The target is a Tsi6 family immunity protein from an unclassified Microbulbifer.

Target sequence: MNYSDVEDCADRALEAVVGLESKHGKSPVLESIKNQMIFVRDNARVGKNPVDELPDGKSFTFGILSSREFASPEELLVKEKLNRVARLLF

Starting minibinder: SEKEKIIKDNFDFLVELYERGKKIIEKAKSKSPEVRRKIKKATIENFTITAIQMLQILSKLSKEAAEKFLRLMKYMLKELKN

A model of the two together, with the target as the first chain:
Amino acid sequence: MNYSDVEDCADRALEAVVGLESKHGKSPVLESIKNQMIFVRDNARVGKNPVDELPDGKSFTFGILSSREFASPEELLVKEKLNRVARLLF
Amino acid sequence: SEKEKIIKDNFDFLVELYERGKKIIEKAKSKSPEVRRKIKKATIENFTITAIQMLQILSKLSKEAAEKFLRLMKYMLKELKN
Repeated sequence: MNYSDVEDCADRALEAVVGLESKHGKSPVLESIKNQMIFVRDNARVGKNPVDELPDGKSFTFGILSSREFASPEELLVKEKLNRVARLLF
Repeated sequence: SEKEKIIKDNFDFLVELYERGKKIIEKAKSKSPEVRRKIKKATIENFTITAIQMLQILSKLSKEAAEKFLRLMKYMLKELKN
């Protein structure tokens, strides 16, 4: 997979999560998903596989969090963007 | 224990995702063939992506739990594809 594609996809998902945050306020869930997208984008930007760069004992959870917490039509559109990032990572 | 709670919560959520996916696919049967295929594909993809992240968490907690989870996940995927 092209690291440029991972970077672009994560950046677009990050923008969408920030958009939710702007409308609904900050939350621990949105902050966690946002931080995960920043981590994916920044590692891909420098040619590193984000999955390999996770600290020991840490796992990506943005798919779990969005599946548990996202329900509104707007949130489900953001979940779709997050799922696209997951496709490129896994 | 905290570990056992995490394992149980992940198995419970996998079951919840599976039941959710079955309902979505069943409701899609009233749609055109093209819409049915798109909904089924998206449902299976969402289940798979979420389940893989849960499996990765369980793999770091218990090899036995991860193996059981993977077997259950594979069964559920086969059922959703039917």

All structures and binding outcomes here are computed predictions, with no affinity measurements behind them.

## Trial 1

What does p.Phe13Trp do to the starting binder? Predicted affinity decreases. Phe13, on the binder's first helix, rests against target Ser67 and Arg68. With tryptophan there, the model cannot place the binder reliably. The larger ring may fit poorly, but no new contacts are available to confirm this.

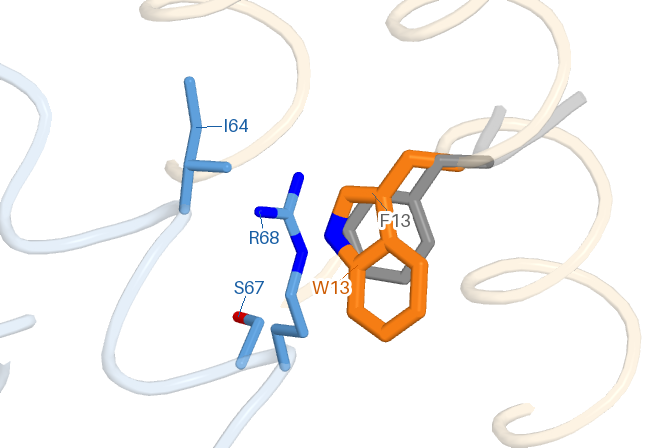
The site of p.Phe13Trp near target Ile64, Ser67 and Arg68, with the old side chain gray, the new one orange and target residues blue. Only one of the repeated predictions is pictured each time, with dashes for its possible hydrogen bonds; some don't hold up in repeat predictions, and the text doesn't count them.

## Trial 2

How does the starting binder fare with p.Phe13Val and p.Ile49Phe? It is much less likely to bind, by the model. Valine shrinks the side chain facing target Ser67 and Arg68, while phenylalanine enlarges the one on the second helix facing target Asn83 and Ala86. No dependable complex emerges, and either substitution could be responsible.

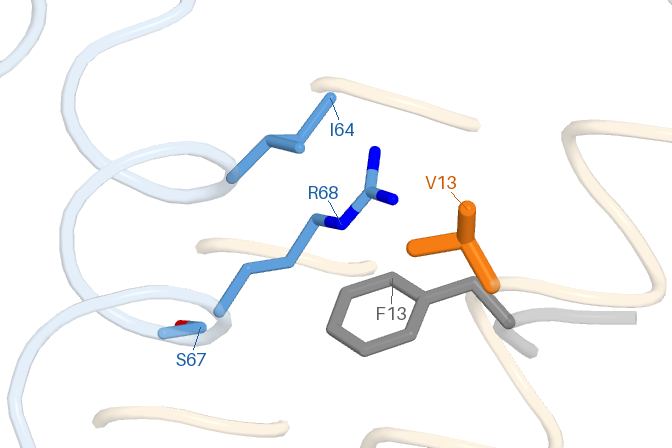
Binder p.Phe13Val beside target Ile64, Ser67 and Arg68.

## Trial 3

What follows from combining p.Phe13Leu with p.Leu17Arg? Predicted affinity decreases sharply from the start. The binder loses its ring against target Ser67 and Arg68, and Leu17, which only grazes Ser67, becomes long and positively charged. Repulsion from target Arg68 is conceivable, but the binder's placement is too uncertain to tell.

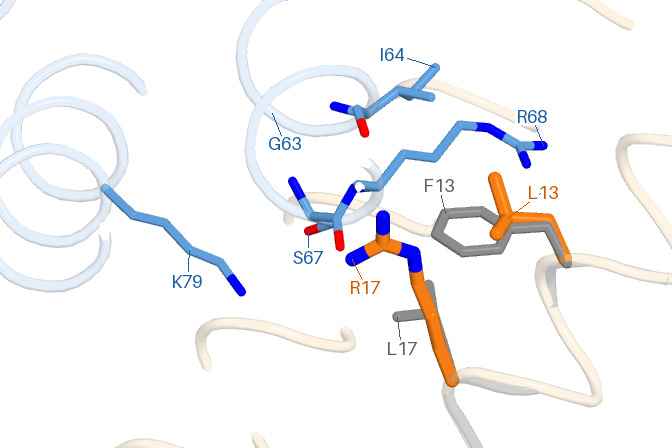
Binder p.Phe13Leu and p.Leu17Arg, laid onto the earlier pose, near target Ile64, Ser67 and Arg68.

## Trial 4

What is the effect of p.Ile57Ser with p.Lys60Trp? The model makes binding far less likely than for the start. On the second helix, Ile57 brushes target Ser59, Thr61 and Ile64, while Lys60 lies against target Gly57 and hydrogen-bonds to Ser59 and the Lys58 backbone. Losing nonpolar bulk or crowding this loop with a rigid ring could each hurt, and the variant gives no trustworthy structure to decide between them.

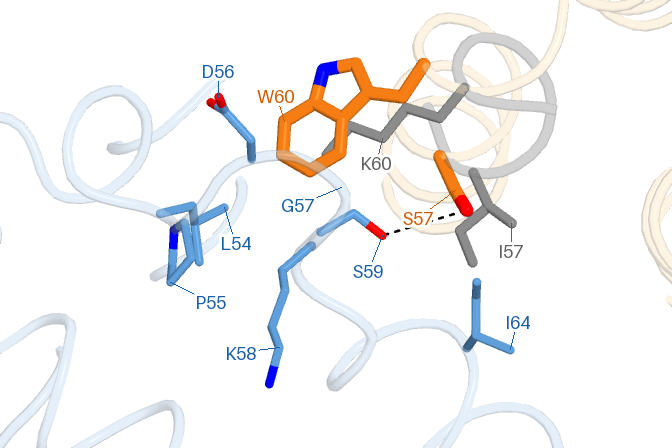
Binder p.Ile57Ser and p.Lys60Trp by target Gly57, Lys58, Ser59 and Ile64.

## Trial 5

How do p.Phe13Tyr and p.Met54Phe compare with the start? They bring a large decrease in predicted affinity. Tyrosine adds a hydroxyl to the ring facing target Ser67 and Arg68, and phenylalanine stiffens the flexible side chain that meets target Ile64. Crowding is plausible at either site, though the model settles on no clear arrangement.

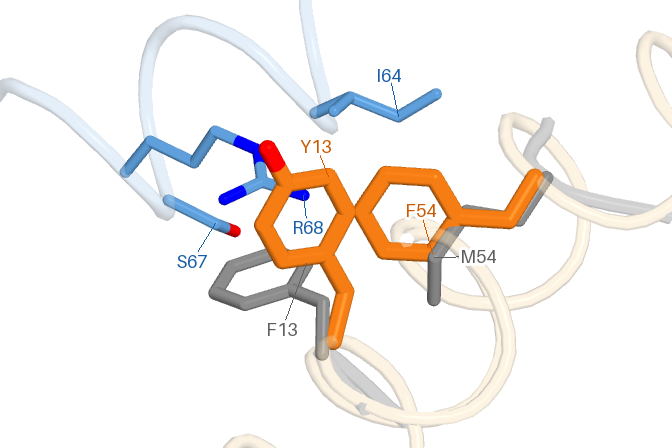
Binder p.Phe13Tyr and p.Met54Phe, overlaid on the earlier pose, with target Ile64, Ser67 and Arg68.

## Trial 6

What happens with p.Glu45Asp? Predicted affinity is essentially unchanged, and the start remains the running best. Glu45, on the binder's second helix, lies along target Arg87 and forms a salt bridge with it. The shorter aspartate keeps the charge but hardly reaches the arginine, suggesting that this bridge contributes little.

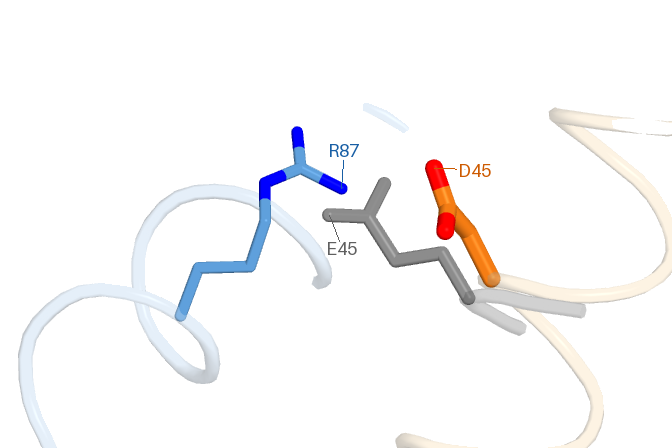
Binder p.Glu45Asp opposite target Arg87.

## Trial 7

What does p.Phe13Asp do? The binder is less likely to bind than the start, by the model. Aspartate could in principle pair with target Arg68, but no reliable complex forms. Charge apparently cannot replace the broad surface that phenylalanine offers Ser67 and Arg68.

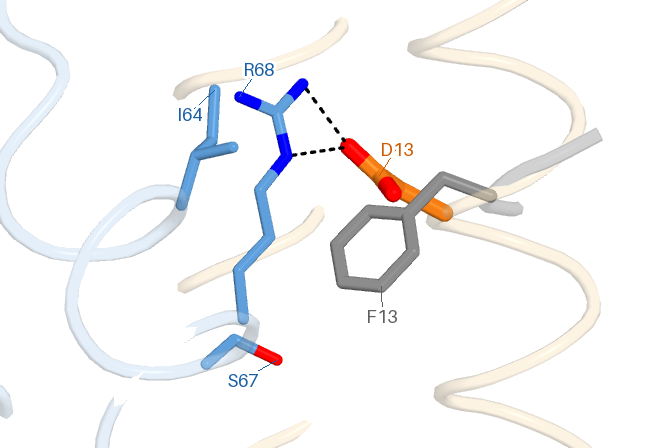
Binder p.Phe13Asp near target Ile64, Ser67 and Arg68.

## Trial 8

How does p.Gln53Glu fare? Predicted affinity increases, and this variant becomes the running best. Gln53, on the second helix, nestles against target Phe60, Thr61 and Ile64 and hydrogen-bonds to the backbone of Phe62, Gly63 and Ile64. Glutamate keeps that packing, extends it to Gly63, and retains the bonds to Gly63 and Ile64, though not to Phe62.

These target residues begin a helix, where exposed backbone NH groups and a partial positive charge favor a carboxylate. That probably explains the gain.

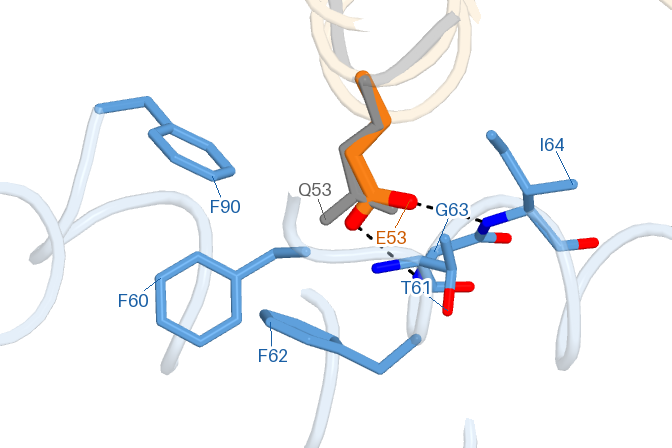
Binder p.Gln53Glu among target Phe60, Thr61, Phe62, Gly63 and Ile64.

## Trial 9

What comes of adding p.Arg20Glu and p.Asn46Glu? Predicted affinity falls far below that of the running best. Arg20, on the first helix, hydrogen-bonds to the backbone of target Ser67, whereas Glu20 makes no lasting contact. On the second helix, Asn46 hydrogen-bonds to target Lys79 and Asn83; Glu46 forms a salt bridge with Lys79 but lets go of Asn83. The lost bonds may outweigh the new bridge, though the substitutions' shares cannot be separated.

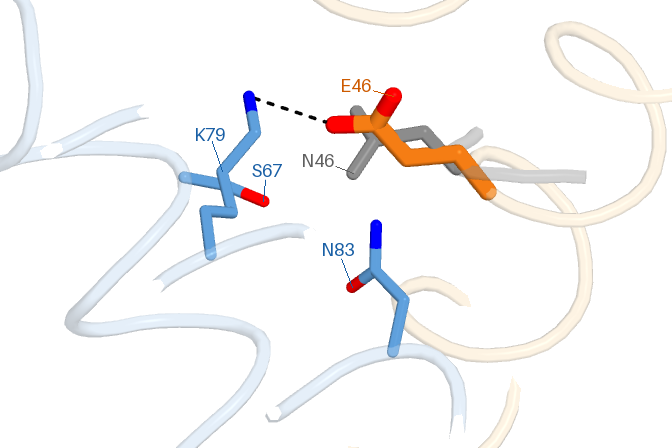
Binder p.Asn46Glu with target Ser67, Lys79 and Asn83.

## Trial 10

What about p.Asn46Asp together with p.Leu58Ile? By the model, binding becomes more likely, and both substitutions join Glu53 in the running best. Asp46 gains a salt bridge to target Lys79 while keeping the hydrogen bond to Asn83, perhaps because it matches asparagine in length. Binder position 58 has no persistent target contact before or after. The contacts point to Asp46, but an indirect effect of Ile58 remains possible.

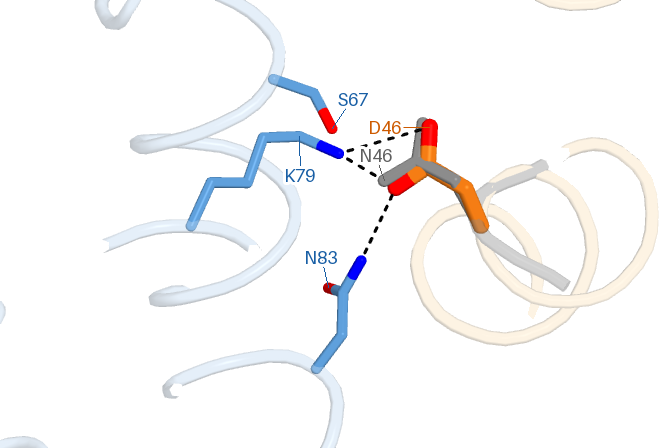
Binder p.Asn46Asp with target Ser67, Lys79 and Asn83.

## Trial 11

How does p.Phe13Leu behave alone in this running best? Predicted affinity decreases. Leucine meets target Ile64 instead of Ser67 and Arg68, and binder Leu17 now leans on Ser67. This rearrangement seems a poor exchange for a flat ring spanning both residues.

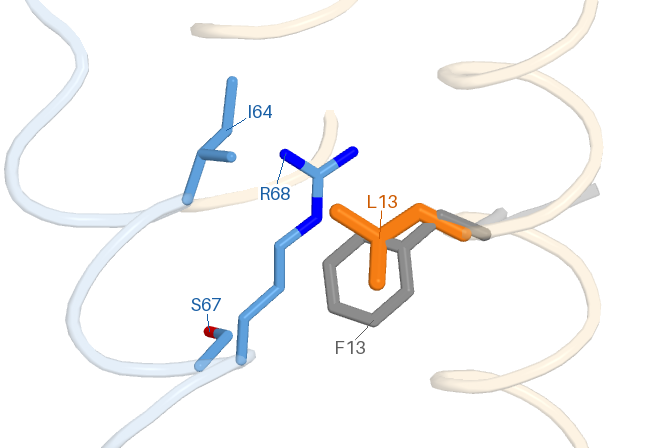
Binder p.Phe13Leu beside target Ile64, Ser67 and Arg68.

## Trial 12

What do p.Leu17Phe and p.Ile49Tyr bring? Predicted affinity increases greatly, and both are carried forward in the running best. Where Leu17 only skims target Ser67, Phe17 sits firmly against it. Tyr49 keeps isoleucine's contact with target Ala86 and trades Asn83 for Arg87. The rings probably cover more of the target's helical surface, but neither is tested alone.

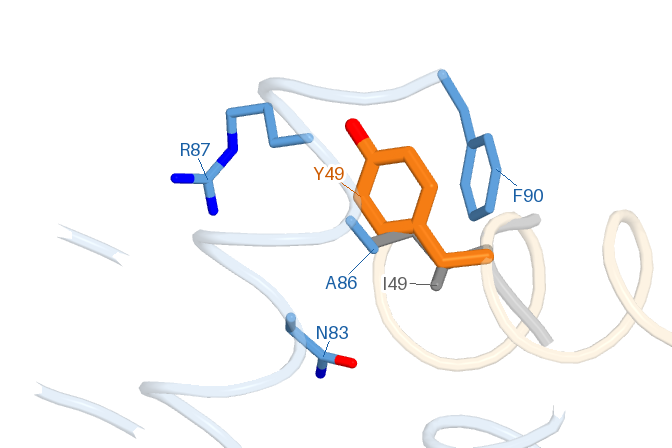
Binder p.Ile49Tyr near target Asn83, Ala86, Arg87 and Phe90.

## Trial 13

What results from p.Ala42Lys with p.Thr50Ala? The variant is far less likely to bind than the running best, by the model. Both sites lie on the second helix, where Ala42 makes no regular target contact and Thr50 presses against target Ile64 and Ser67, hydrogen-bonding to the latter. Alanine removes that hydroxyl and lysine adds bulk and charge, but without a credible modelled complex the cause stays open.

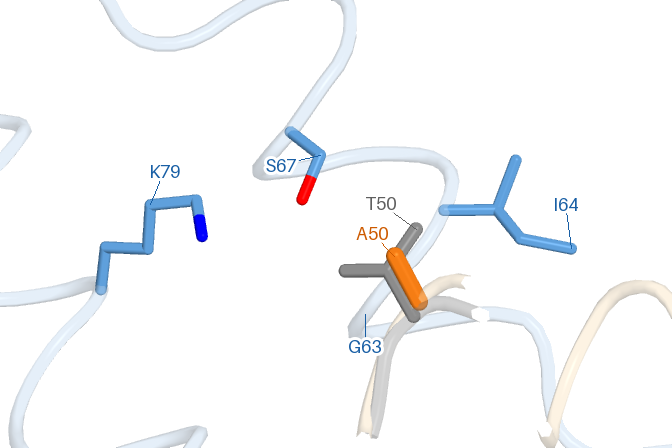
Binder p.Thr50Ala, laid onto the earlier pose, near target Gly63, Ile64, Ser67 and Lys79.

## Trial 14

And if p.Thr50Ala is paired with p.Tyr49Ile? Predicted affinity holds about level, so the running best stays. Ile49 returns to target Asn83 and Ala86, while Ala50 keeps Ile64 but loses Ser67, as does binder Phe13. Elsewhere, binder Glu53 gains a bond to the target's Phe62 backbone, binder Ile57 settles against target Ser59, and binder Glu45 approaches the like-charged target Glu80.

Neither Tyr49 nor Thr50 appears indispensable. This hints that Phe17 matters in trial 12 and Lys42 in trial 13, although the paired changes could be compensating for each other.

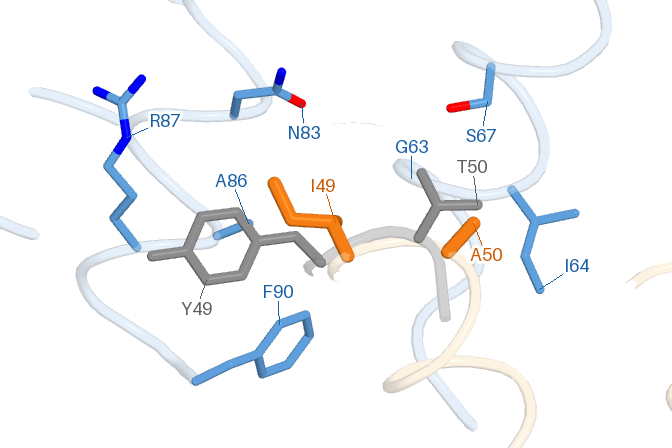
Binder p.Tyr49Ile and p.Thr50Ala with target Ile64, Ser67, Asn83, Ala86 and Arg87.

## Trial 15

How do p.Phe13Met and p.Met54Leu fare against the running best? The model makes binding less likely. Met13 still touches target Arg68 but loses Ser67, and binder Phe17 picks up contact with Arg68. Leu54 meets target Ile64 just as methionine does. The missing ring is the more visible explanation, though Leu54 may contribute.

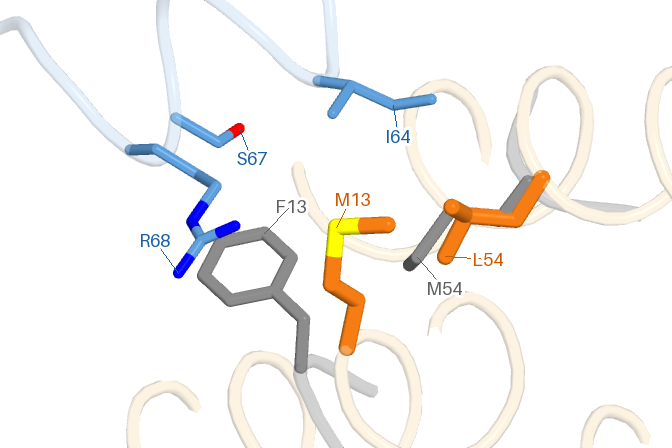
Binder p.Phe13Met and p.Met54Leu by target Ile64, Ser67 and Arg68.

## Trial 16

What does p.Phe13Leu do now that Phe17 is present? Predicted affinity decreases relative to the running best. Leu13 holds target Arg68 but not Ser67, and binder Phe17 reaches Arg68 as well. The neighboring ring apparently cannot make up for the one removed.

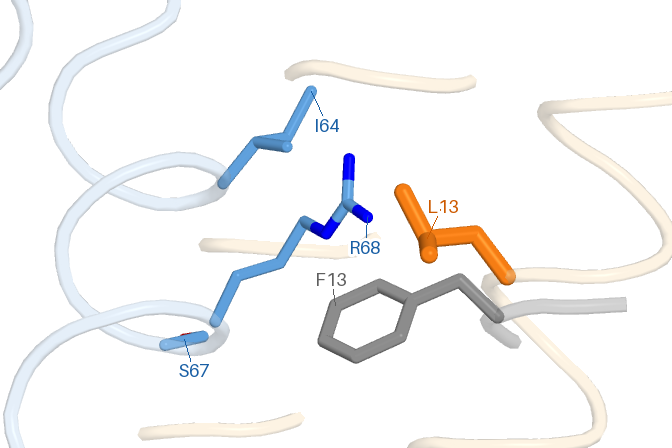
Binder p.Phe13Leu with target Ile64, Ser67 and Arg68.

## Trial 17

What is the outcome of p.Ile52Met with p.Lys60Gln? Binding is less likely than for the running best, by the model. Met52, on the second helix, rests against target Phe90 as isoleucine does. Gln60 keeps lysine's contact with target Gly57 and adds a hydrogen bond to the Lys58 backbone. Binder Glu53, however, loses touch with Phe90. That may matter, but the contacts do not clearly explain the decline.

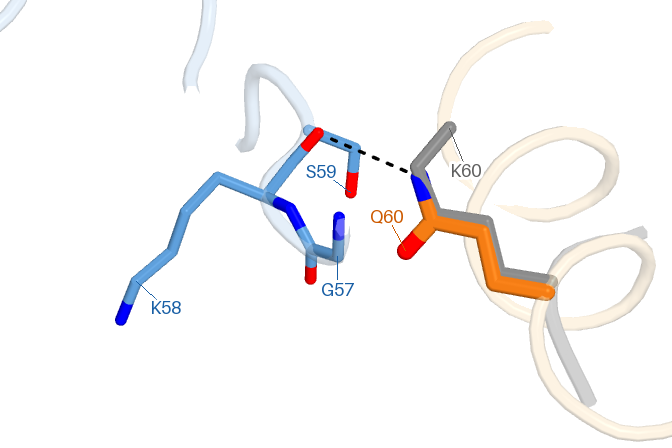
Binder p.Lys60Gln beside target Gly57, Lys58 and Ser59.

## Trial 18

How does the running best respond to p.Asp9Gln and p.Phe13Ser? Its predicted affinity decreases. Asp9, on the first helix, lightly touches target Arg68, and Gln9 loses even that. Ser13 leaves Ser67 and only brushes Arg68, which binder Phe17 now contacts. Losing the ring fits the earlier results at position 13, though removing a negative charge near Arg68 could also count.

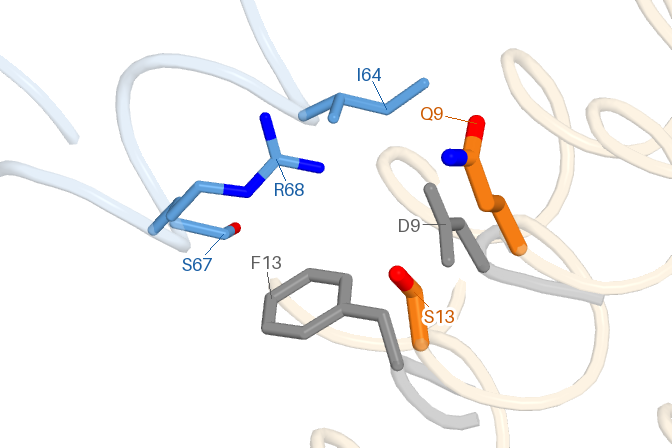
Binder p.Phe13Ser and p.Asp9Gln near target Ile64, Ser67 and Arg68.

## What the predictions favor

The best design is that of trial 12, carrying p.Leu17Phe, p.Asn46Asp, p.Ile49Tyr, p.Gln53Glu and p.Leu58Ile. It has a confidently modelled interface and much higher predicted affinity than the start.

Final minibinder: SEKEKIIKDNFDFLVEFYERGKKIIEKAKSKSPEVRRKIKKATIEDFTYTAIEMLQIISKLSKEAAEKFLRLMKYMLKELKN

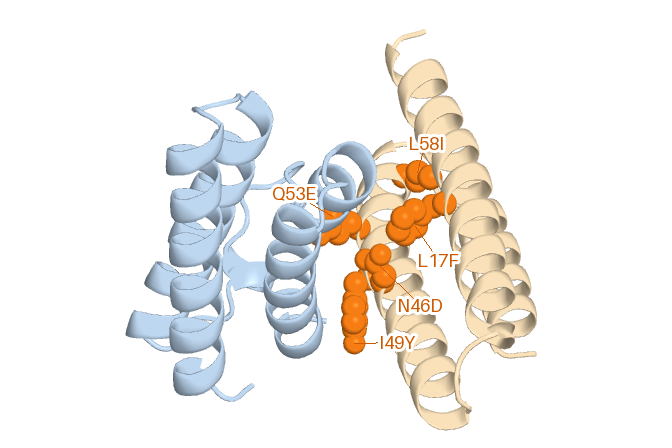
The final complex, with the target pale blue, the binder pale orange and side chains that differ from the start as orange spheres.

On the binder's first helix, the predictions favor phenylalanine at 13 against target Ser67 and Arg68, probably supported by another at 17, with Arg20 bonding to the Ser67 backbone. On the second, they favor Glu53 at the start of the target helix bearing Gly63 and Ile64, and a short acid at 46 that reaches both target Lys79 and Asn83. Binder Ile52 and Met54 supply nonpolar contact with target Phe90 and Ile64, while Lys60 meets the target loop at Gly57. There appears to be more freedom at binder position 45, and at 49 and 50 when changed together.

Above all, the predictions argue against replacing Phe13, since every variant that does so fares worse. More tentatively, because they appear only in pairs, the changes to avoid include positive charge at binder positions 17 and 42, glutamate at 20 and 46, serine at 57, and bulky rings at 54 and 60.